The surface covered by the binder runs along the helices of a four-helix bundle copper-binding protein from Flavobacteriaceae. It is largely a strip of alanine, leucine and cysteine side chains, with polar and charged residues along its margins.

The target sequence is MNHCNWCADACLEEDNVKDMVACIRVDKACATTCNSLAEILATNYKNVQGLVDYCLKICKECGDECEKWPSDHCKKCAKACRELEDALKKFRA

The starting design, an 87-residue minibinder, is NKEEKKEVLKFLLRVSLIIPIKLFKIEKHLIEEKKKSKKEKKKLKAKIIAEISRYKANYSRQLRENKEIRKVFKELIKEFIEVIKEI

Co-folded model of the target and the binder:
């Protein structure tokens, strides 16, 4: 339960414990990756394709995880992930 | 190109801030459910304030130079502050 505390509206069911831990891990990986890419893009360093590709993958996974939960904040997170996916695809193209 | 980079930066910042807001709301809920002490509530507030400060420092140049980044940052900082108020 200690890892399944996200979103006050989310059910704290037995099966939710494993799902919450997985979602939190994806959330943290996604946030860390987004921060790293943003910091690098704010410079003139240009060899970013591998990180962009990974950011796309983790962002899609994060959006998929957030969509499993009905809370307003999880919905906002999922929407933000989808918008970022679209922007990353255009940037990569 | 420069415009695509600016757009990506905007959305990267949005995701990178929304996720900590979500995680702090979860931590707030846990504190409330377990009826944790004033000390633990104070620790959570300090943690949120530290996260805000970290973002300001890390993005200081973009915040000075990019109107869209400032807009995203202001919008999401309001949500951090609302979490603090509810603690």

The binder's first helix lays Val8, Leu9, Leu12, Val15 and Ile19 along the strip, and its Lys22 forms a salt bridge with target Asp27. Its second helix reaches target Asn35, Glu39 and Ala42. All structures and outcomes described here are predictions from a model, untested by experiment. Each mutant is made from, and compared with, the best design so far, called the incumbent.

The first mutant has aspartate in place of Ser16, leucine in place of Ile26 and aspartate in place of Glu79. Computed binding goes down sharply. In the starting design, Ser16 hydrogen-bonds to target Asn35 and Ile26 rests on target Trp6, but the mutant cannot be placed reliably. A charge at position 16 may be costly beside the nonpolar strip, although the other mutations could contribute.

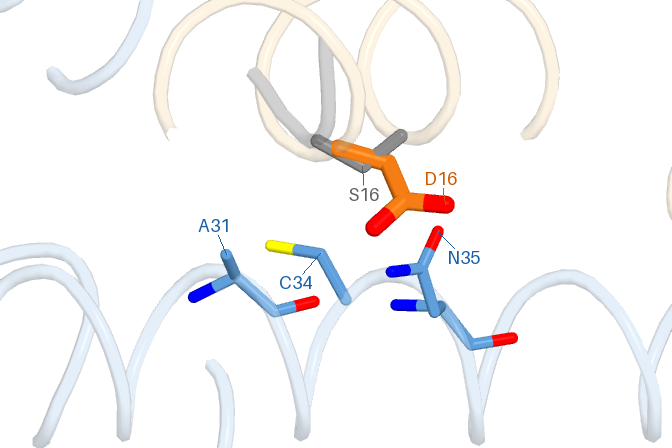
Aspartate in place of Ser16, overlaid on the earlier pose near target Ala31, Cys34 and Asn35, with the old side chain gray, the new one orange and target residues blue. Only one of the repeated predictions is pictured each time, with dashes for its possible hydrogen bonds; the text counts only contacts that most of the models share.

With glutamate in place of Ile19 and tryptophan in place of Lys22, predicted binding is greatly reduced. Ile19 sits against target Asp27, Cys30 and Ala31, whereas the glutamate only grazes that patch. Tryptophan keeps contact with target Trp6 and His73 but cannot form the salt bridge. Target Asp27 thus loses a positive partner and gains a negative neighbour, a plausible source of the decline.

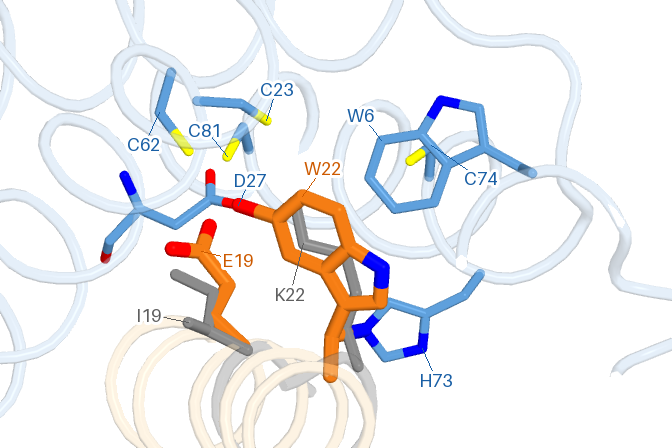
Tryptophan in place of Lys22 and glutamate in place of Ile19, with target Trp6, Asp27, His73 and Cys74.

A mutant with asparagine in place of Tyr55, leucine in place of Gln62 and aspartate in place of Ile81 is expected to be a weaker binder. The short asparagine loses the tyrosine's hydrogen bond and packing with target Asn35, and Leu62 leaves target Ala42 to brush Glu39. Position 81 makes no lasting target contact, so a charge there might act through the binder's own fold.

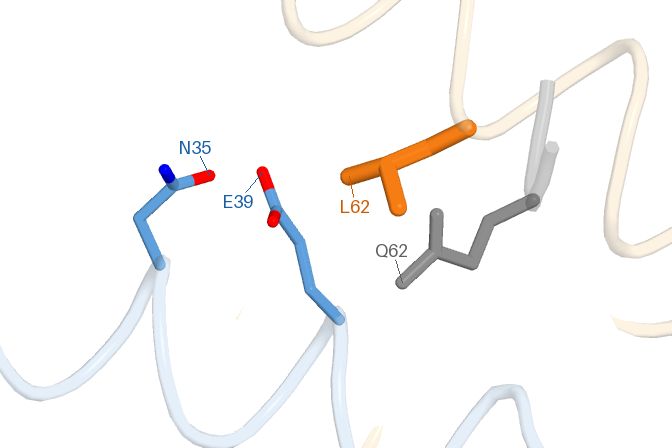
Leucine in place of Gln62 near target Asn35 and Glu39, with the old binder overlaid on the new pose.

Alanine in place of Phe11, proline in place of Ser16 and isoleucine in place of Leu30 together send computed binding far down. Of the phenylalanine's partners on the target, Glu83, Leu84 and Ala87, alanine retains only Leu84. Proline touches target Cys34 and Asn35, but the hydrogen bonds from positions 16 and 55 to Asn35 disappear. Since proline lacks a backbone amide hydrogen, it may distort the main binding helix.

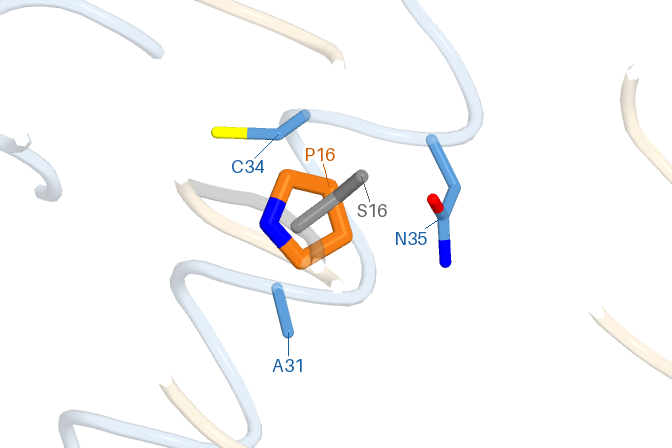
Proline in place of Ser16, with target Ala31, Cys34 and Asn35.

The next mutant carries glutamine in place of Val8, phenylalanine in place of Leu23 and lysine in place of Arg61. Predicted binding is much reduced, and no dependable pose emerges. Val8 ordinarily lies against target Ala87, Leu88 and Phe91, a nonpolar setting likely to suit an amide poorly. The packing of Leu23 on target Ile24 and Lys28 and the hydrogen bond from Arg61 to the backbone of target Ala42 are also at stake, so the cause is unresolved.

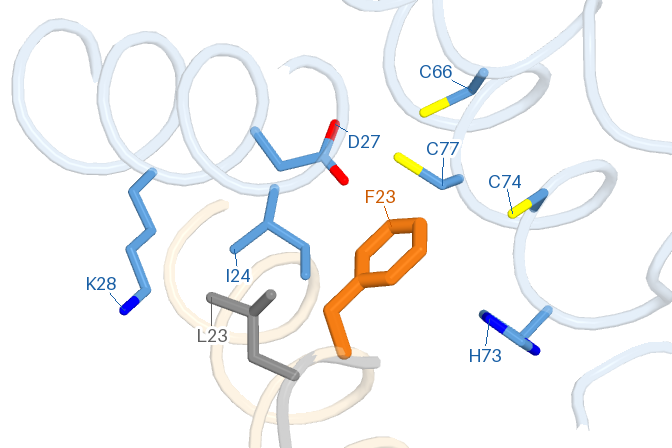
Phenylalanine in place of Leu23, with target Ile24, Asp27, Lys28 and His73.

With leucine in place of Glu4 and arginine in place of Asn58, computed binding goes up. The glutamate scarcely reaches target Lys90 and Phe91, while leucine packs against both. Arginine converts a hydrogen bond with target Glu39 into a salt bridge and also lies against target Asn35. Either the added nonpolar contact or the charge pairing could explain the gain. This mutant becomes the incumbent.

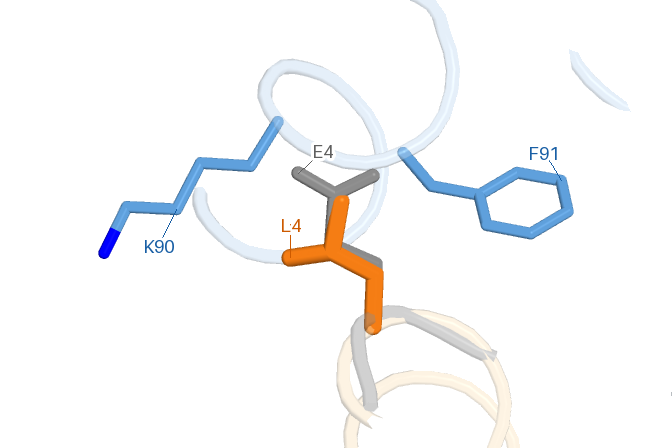
Leucine in place of Glu4, with target Lys90 and Phe91.

Alanine in place of Leu9, phenylalanine in place of Leu12 and serine in place of Ile26 give what is expected to be a far weaker binder. Its position on the target is uncertain. In the incumbent, Leu9 covers target Ala38 and Leu41, and Leu12 fits among target Cys34, Leu37, Ala38 and Leu84. Shrinking one while enlarging the other probably spoils the fit; Ile26 has only marginal target contact to lose.

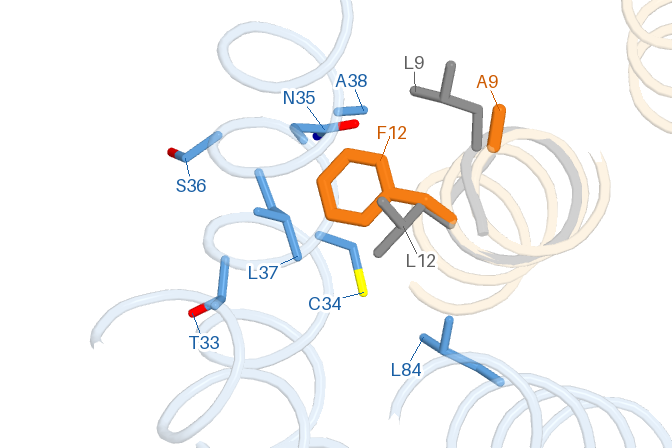
Phenylalanine in place of Leu12 and alanine in place of Leu9, overlaid on the earlier pose near target Cys34, Leu37, Ala38 and Leu84.

When leucine stands in place of both Val8 and Tyr55, and glutamine in place of Glu79, predicted binding is essentially unchanged. Leu8 keeps the valine's contacts with target Ala87 and Phe91 and adds Leu41 and Leu88, while Leu55 gives up the tyrosine's hold on target Asn35. A gain may offset a loss, or neither may matter much. The incumbent stays.

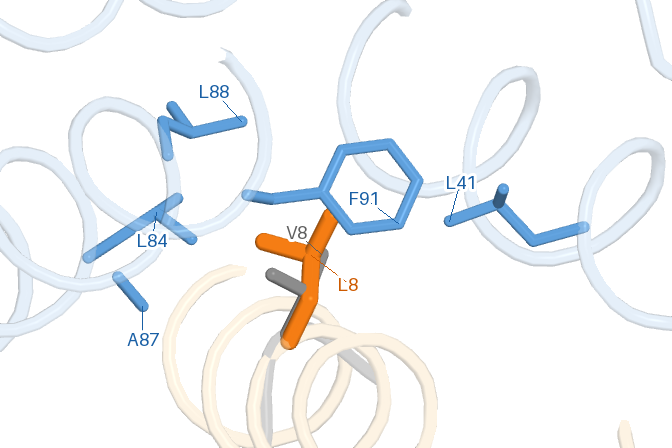
Leucine in place of Val8, with target Leu41, Ala87, Leu88 and Phe91.

Valine in place of both Leu12 and Ile26, with phenylalanine in place of Gln62, drives computed binding steeply down. No reliable complex is obtained. Valine is shorter than leucine and less favourable in a helix, so it may underfill the site between target Leu37 and Leu84. However, every mutant altered at position 26 has lacked a reliable pose, and an effect there, or at position 62 beside target Ala42, cannot be excluded.

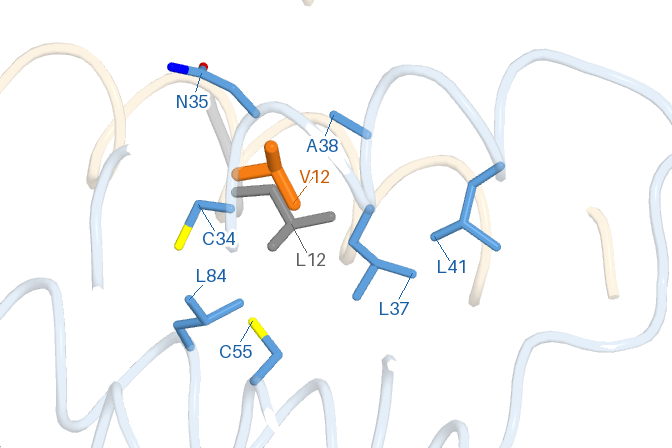
Valine in place of Leu12, overlaid on the earlier pose near target Cys34, Leu37, Ala38 and Leu84.

For leucine in place of Lys5, alanine in place of Ser16 and histidine in place of Glu33, predicted binding is greatly reduced. Lys5 hydrogen-bonds to the target backbone at Leu41 and Thr43, whereas leucine can only pack, here on target Ala38, Leu41 and Ala42. Ala16 loses the bond to target Asn35, and position 33 stays out of contact. The binder shifts, pulling Val8 off target Ala87 and Phe91, though which mutation moves it is unclear.

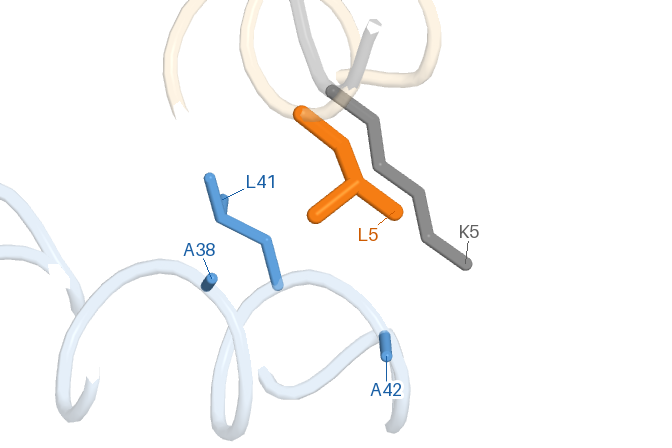
Leucine in place of Lys5 near target Ala38, Leu41 and Ala42, with the old binder overlaid on the new pose.

The mutant with valine in place of Leu12 and serine in place of Lys22 is expected to be a much weaker binder. It adopts a different pose, in which Val12 touches target Cys34 and Asn35 but no longer Leu37, Ala38 or Leu84. Serine hydrogen-bonds to target His73, yet loses the salt bridge to Asp27 and the lysine's packing on Cys66, Cys74 and Cys77. Both original side chains may help hold the helix in register.

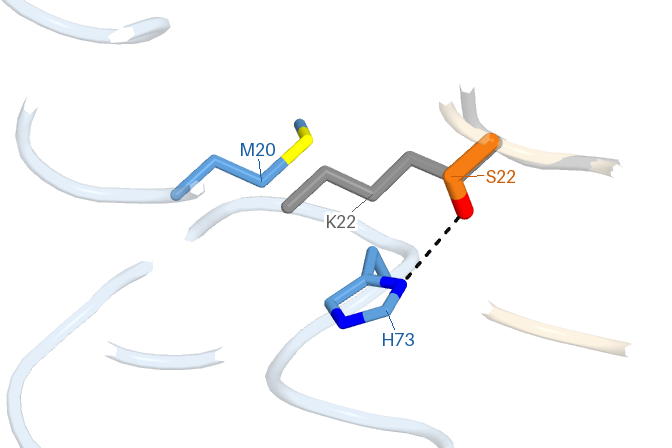
Serine in place of Lys22 near target Met20 and His73, with the old binder overlaid on the new pose.

With alanine in place of Phe11 and histidine in place of Glu33, computed binding holds about level. Position 11 again keeps only target Leu84, while Val8 gains target Leu88 and His33 just brushes target Asp9. The aromatic ring therefore seems dispensable, which makes proline the likelier cause of the earlier decline involving Ala11. Neither mutation is carried forward.

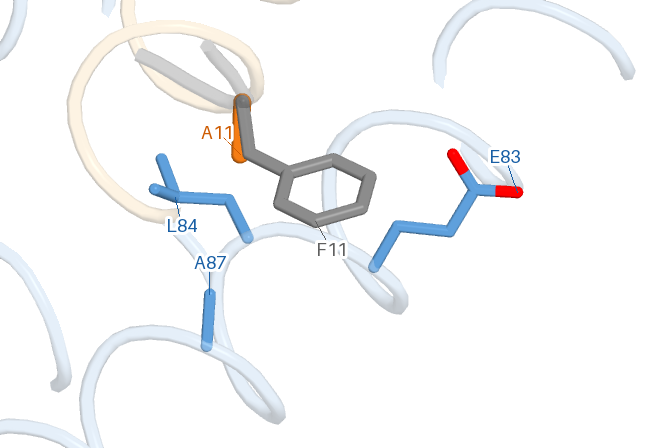
Alanine in place of Phe11, with target Glu83, Leu84 and Ala87.

Given lysine in place of Leu9 and aspartate in place of Glu79, computed binding goes down by a wide margin. The binder settles differently, and Lys9 finds no stable partner where leucine covered target Ala38 and Leu41. Asp79 forms a salt bridge with target Lys76, but this peripheral pairing apparently cannot compensate for lost nonpolar packing.

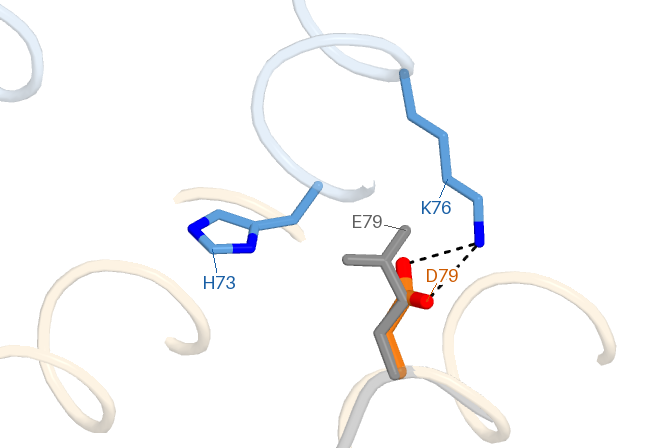
Aspartate in place of Glu79 near target His73 and Lys76, with the old binder overlaid on the new pose.

With alanine in place of both Phe11 and Ser16, and leucine in place of Gln62, predicted binding is improved. Ala11 keeps target Leu84, and Val8 again gains target Leu88. Ala16 trades a hydrogen bond for light contact with target Ala31, Cys34 and Asn35, while Leu62 takes over the packing on target Ala42. Binder Lys25 also ceases to lie near the like charge of target Lys76. Alanine's preference for helices and a less polar partner for Ala42 may help, but no single mutation can be credited. All three pass into the new incumbent.

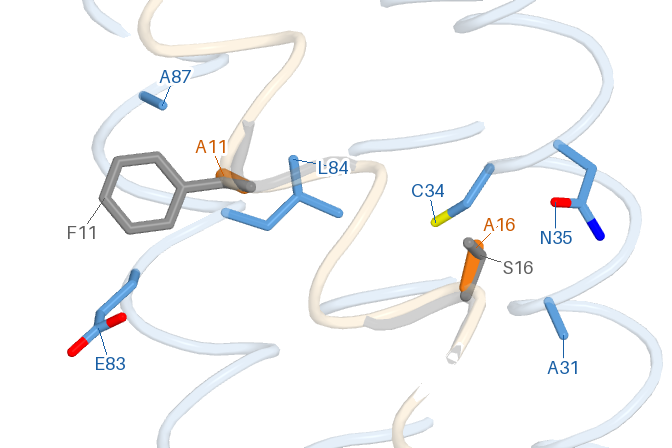
Alanine in place of Phe11 and Ser16, with target Ala31, Cys34, Asn35, Glu83, Leu84 and Ala87.

Leucine in place of Lys5, glutamate in place of Leu30 and valine in place of Ile87 leave predicted binding effectively unchanged. Leu5 loses the backbone hydrogen bond but preserves packing on target Leu41 and Phe91, and the other two positions make little or no contact. The incumbent is retained. Leu5, Ala16 and His33 have now each been tolerated in another mutant, so their poor joint result seems to depend on context.

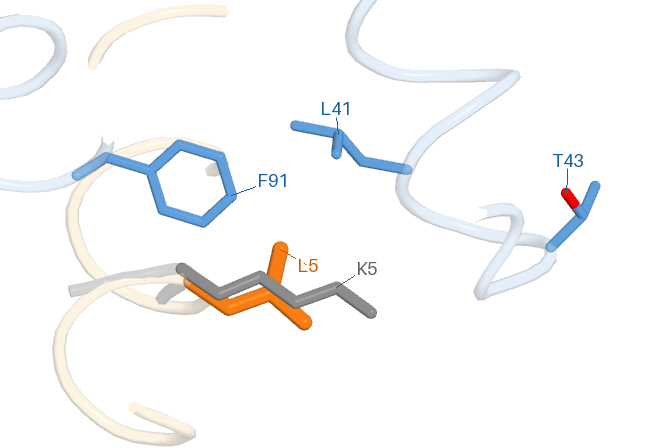
Leucine in place of Lys5, with target Leu41, Thr43 and Phe91.

A mutant with asparagine in place of Ile18, leucine in place of Lys25 and alanine in place of Tyr59 is expected to be a weaker binder. Asn18 only skims target Cys77, on which isoleucine packs, and Ala59 loses the tyrosine's hydrogen bond to target Asn35 and its contact with Ala38. Leu25 stays on target His73, although Lys22 leaves it. The losses at positions 18 and 59 are the likelier explanation.

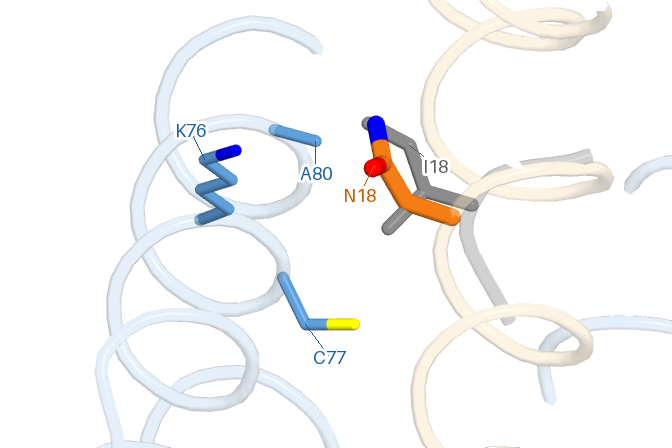
Asparagine in place of Ile18, with target Lys76, Cys77 and Ala80.

The best design overall is therefore the incumbent carrying Leu4, Ala11, Ala16, Arg58 and Leu62. It is expected to be a much stronger binder than the starting design, and its interface is modelled with confidence.

Its sequence is NKELKKEVLKALLRVALIIPIKLFKIEKHLIEEKKKSKKEKKKLKAKIIAEISRYKARYSRLLRENKEIRKVFKELIKEFIEVIKEI

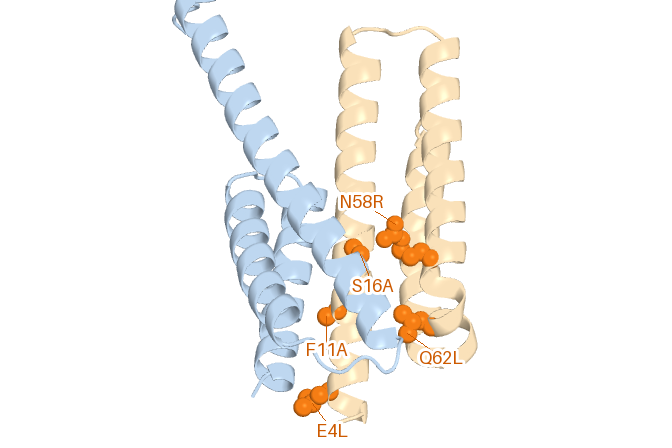
The final complex, with the target pale blue, the binder pale orange and side chains that differ from the start as orange spheres.

For this target, the predictions favor a helix with a continuous aliphatic face, although most positions are tested only in combination. On the binder, that means leucine at 9 and 12 against target Ala38, Leu41 and Leu84, valine or leucine at 8, and the retained Val15, Ile18, Ile19 and Leu23. Leucines at 4 and 62 extend this coverage to target Phe91 and Ala42, while alanine suffices at 11 and 16. At the margins, the favored partners are Lys22 for target Asp27, Arg58 for target Glu39 and Tyr59 for target Asn35. The predictions argue against polar or charged side chains at binder positions 8, 9, 18 and 19, a change of size at 12, proline or aspartate at 16, and removal of the positive charge at 22. Ile26 is also best kept, though its sparse contacts do not explain why mutants lacking it fare so poorly.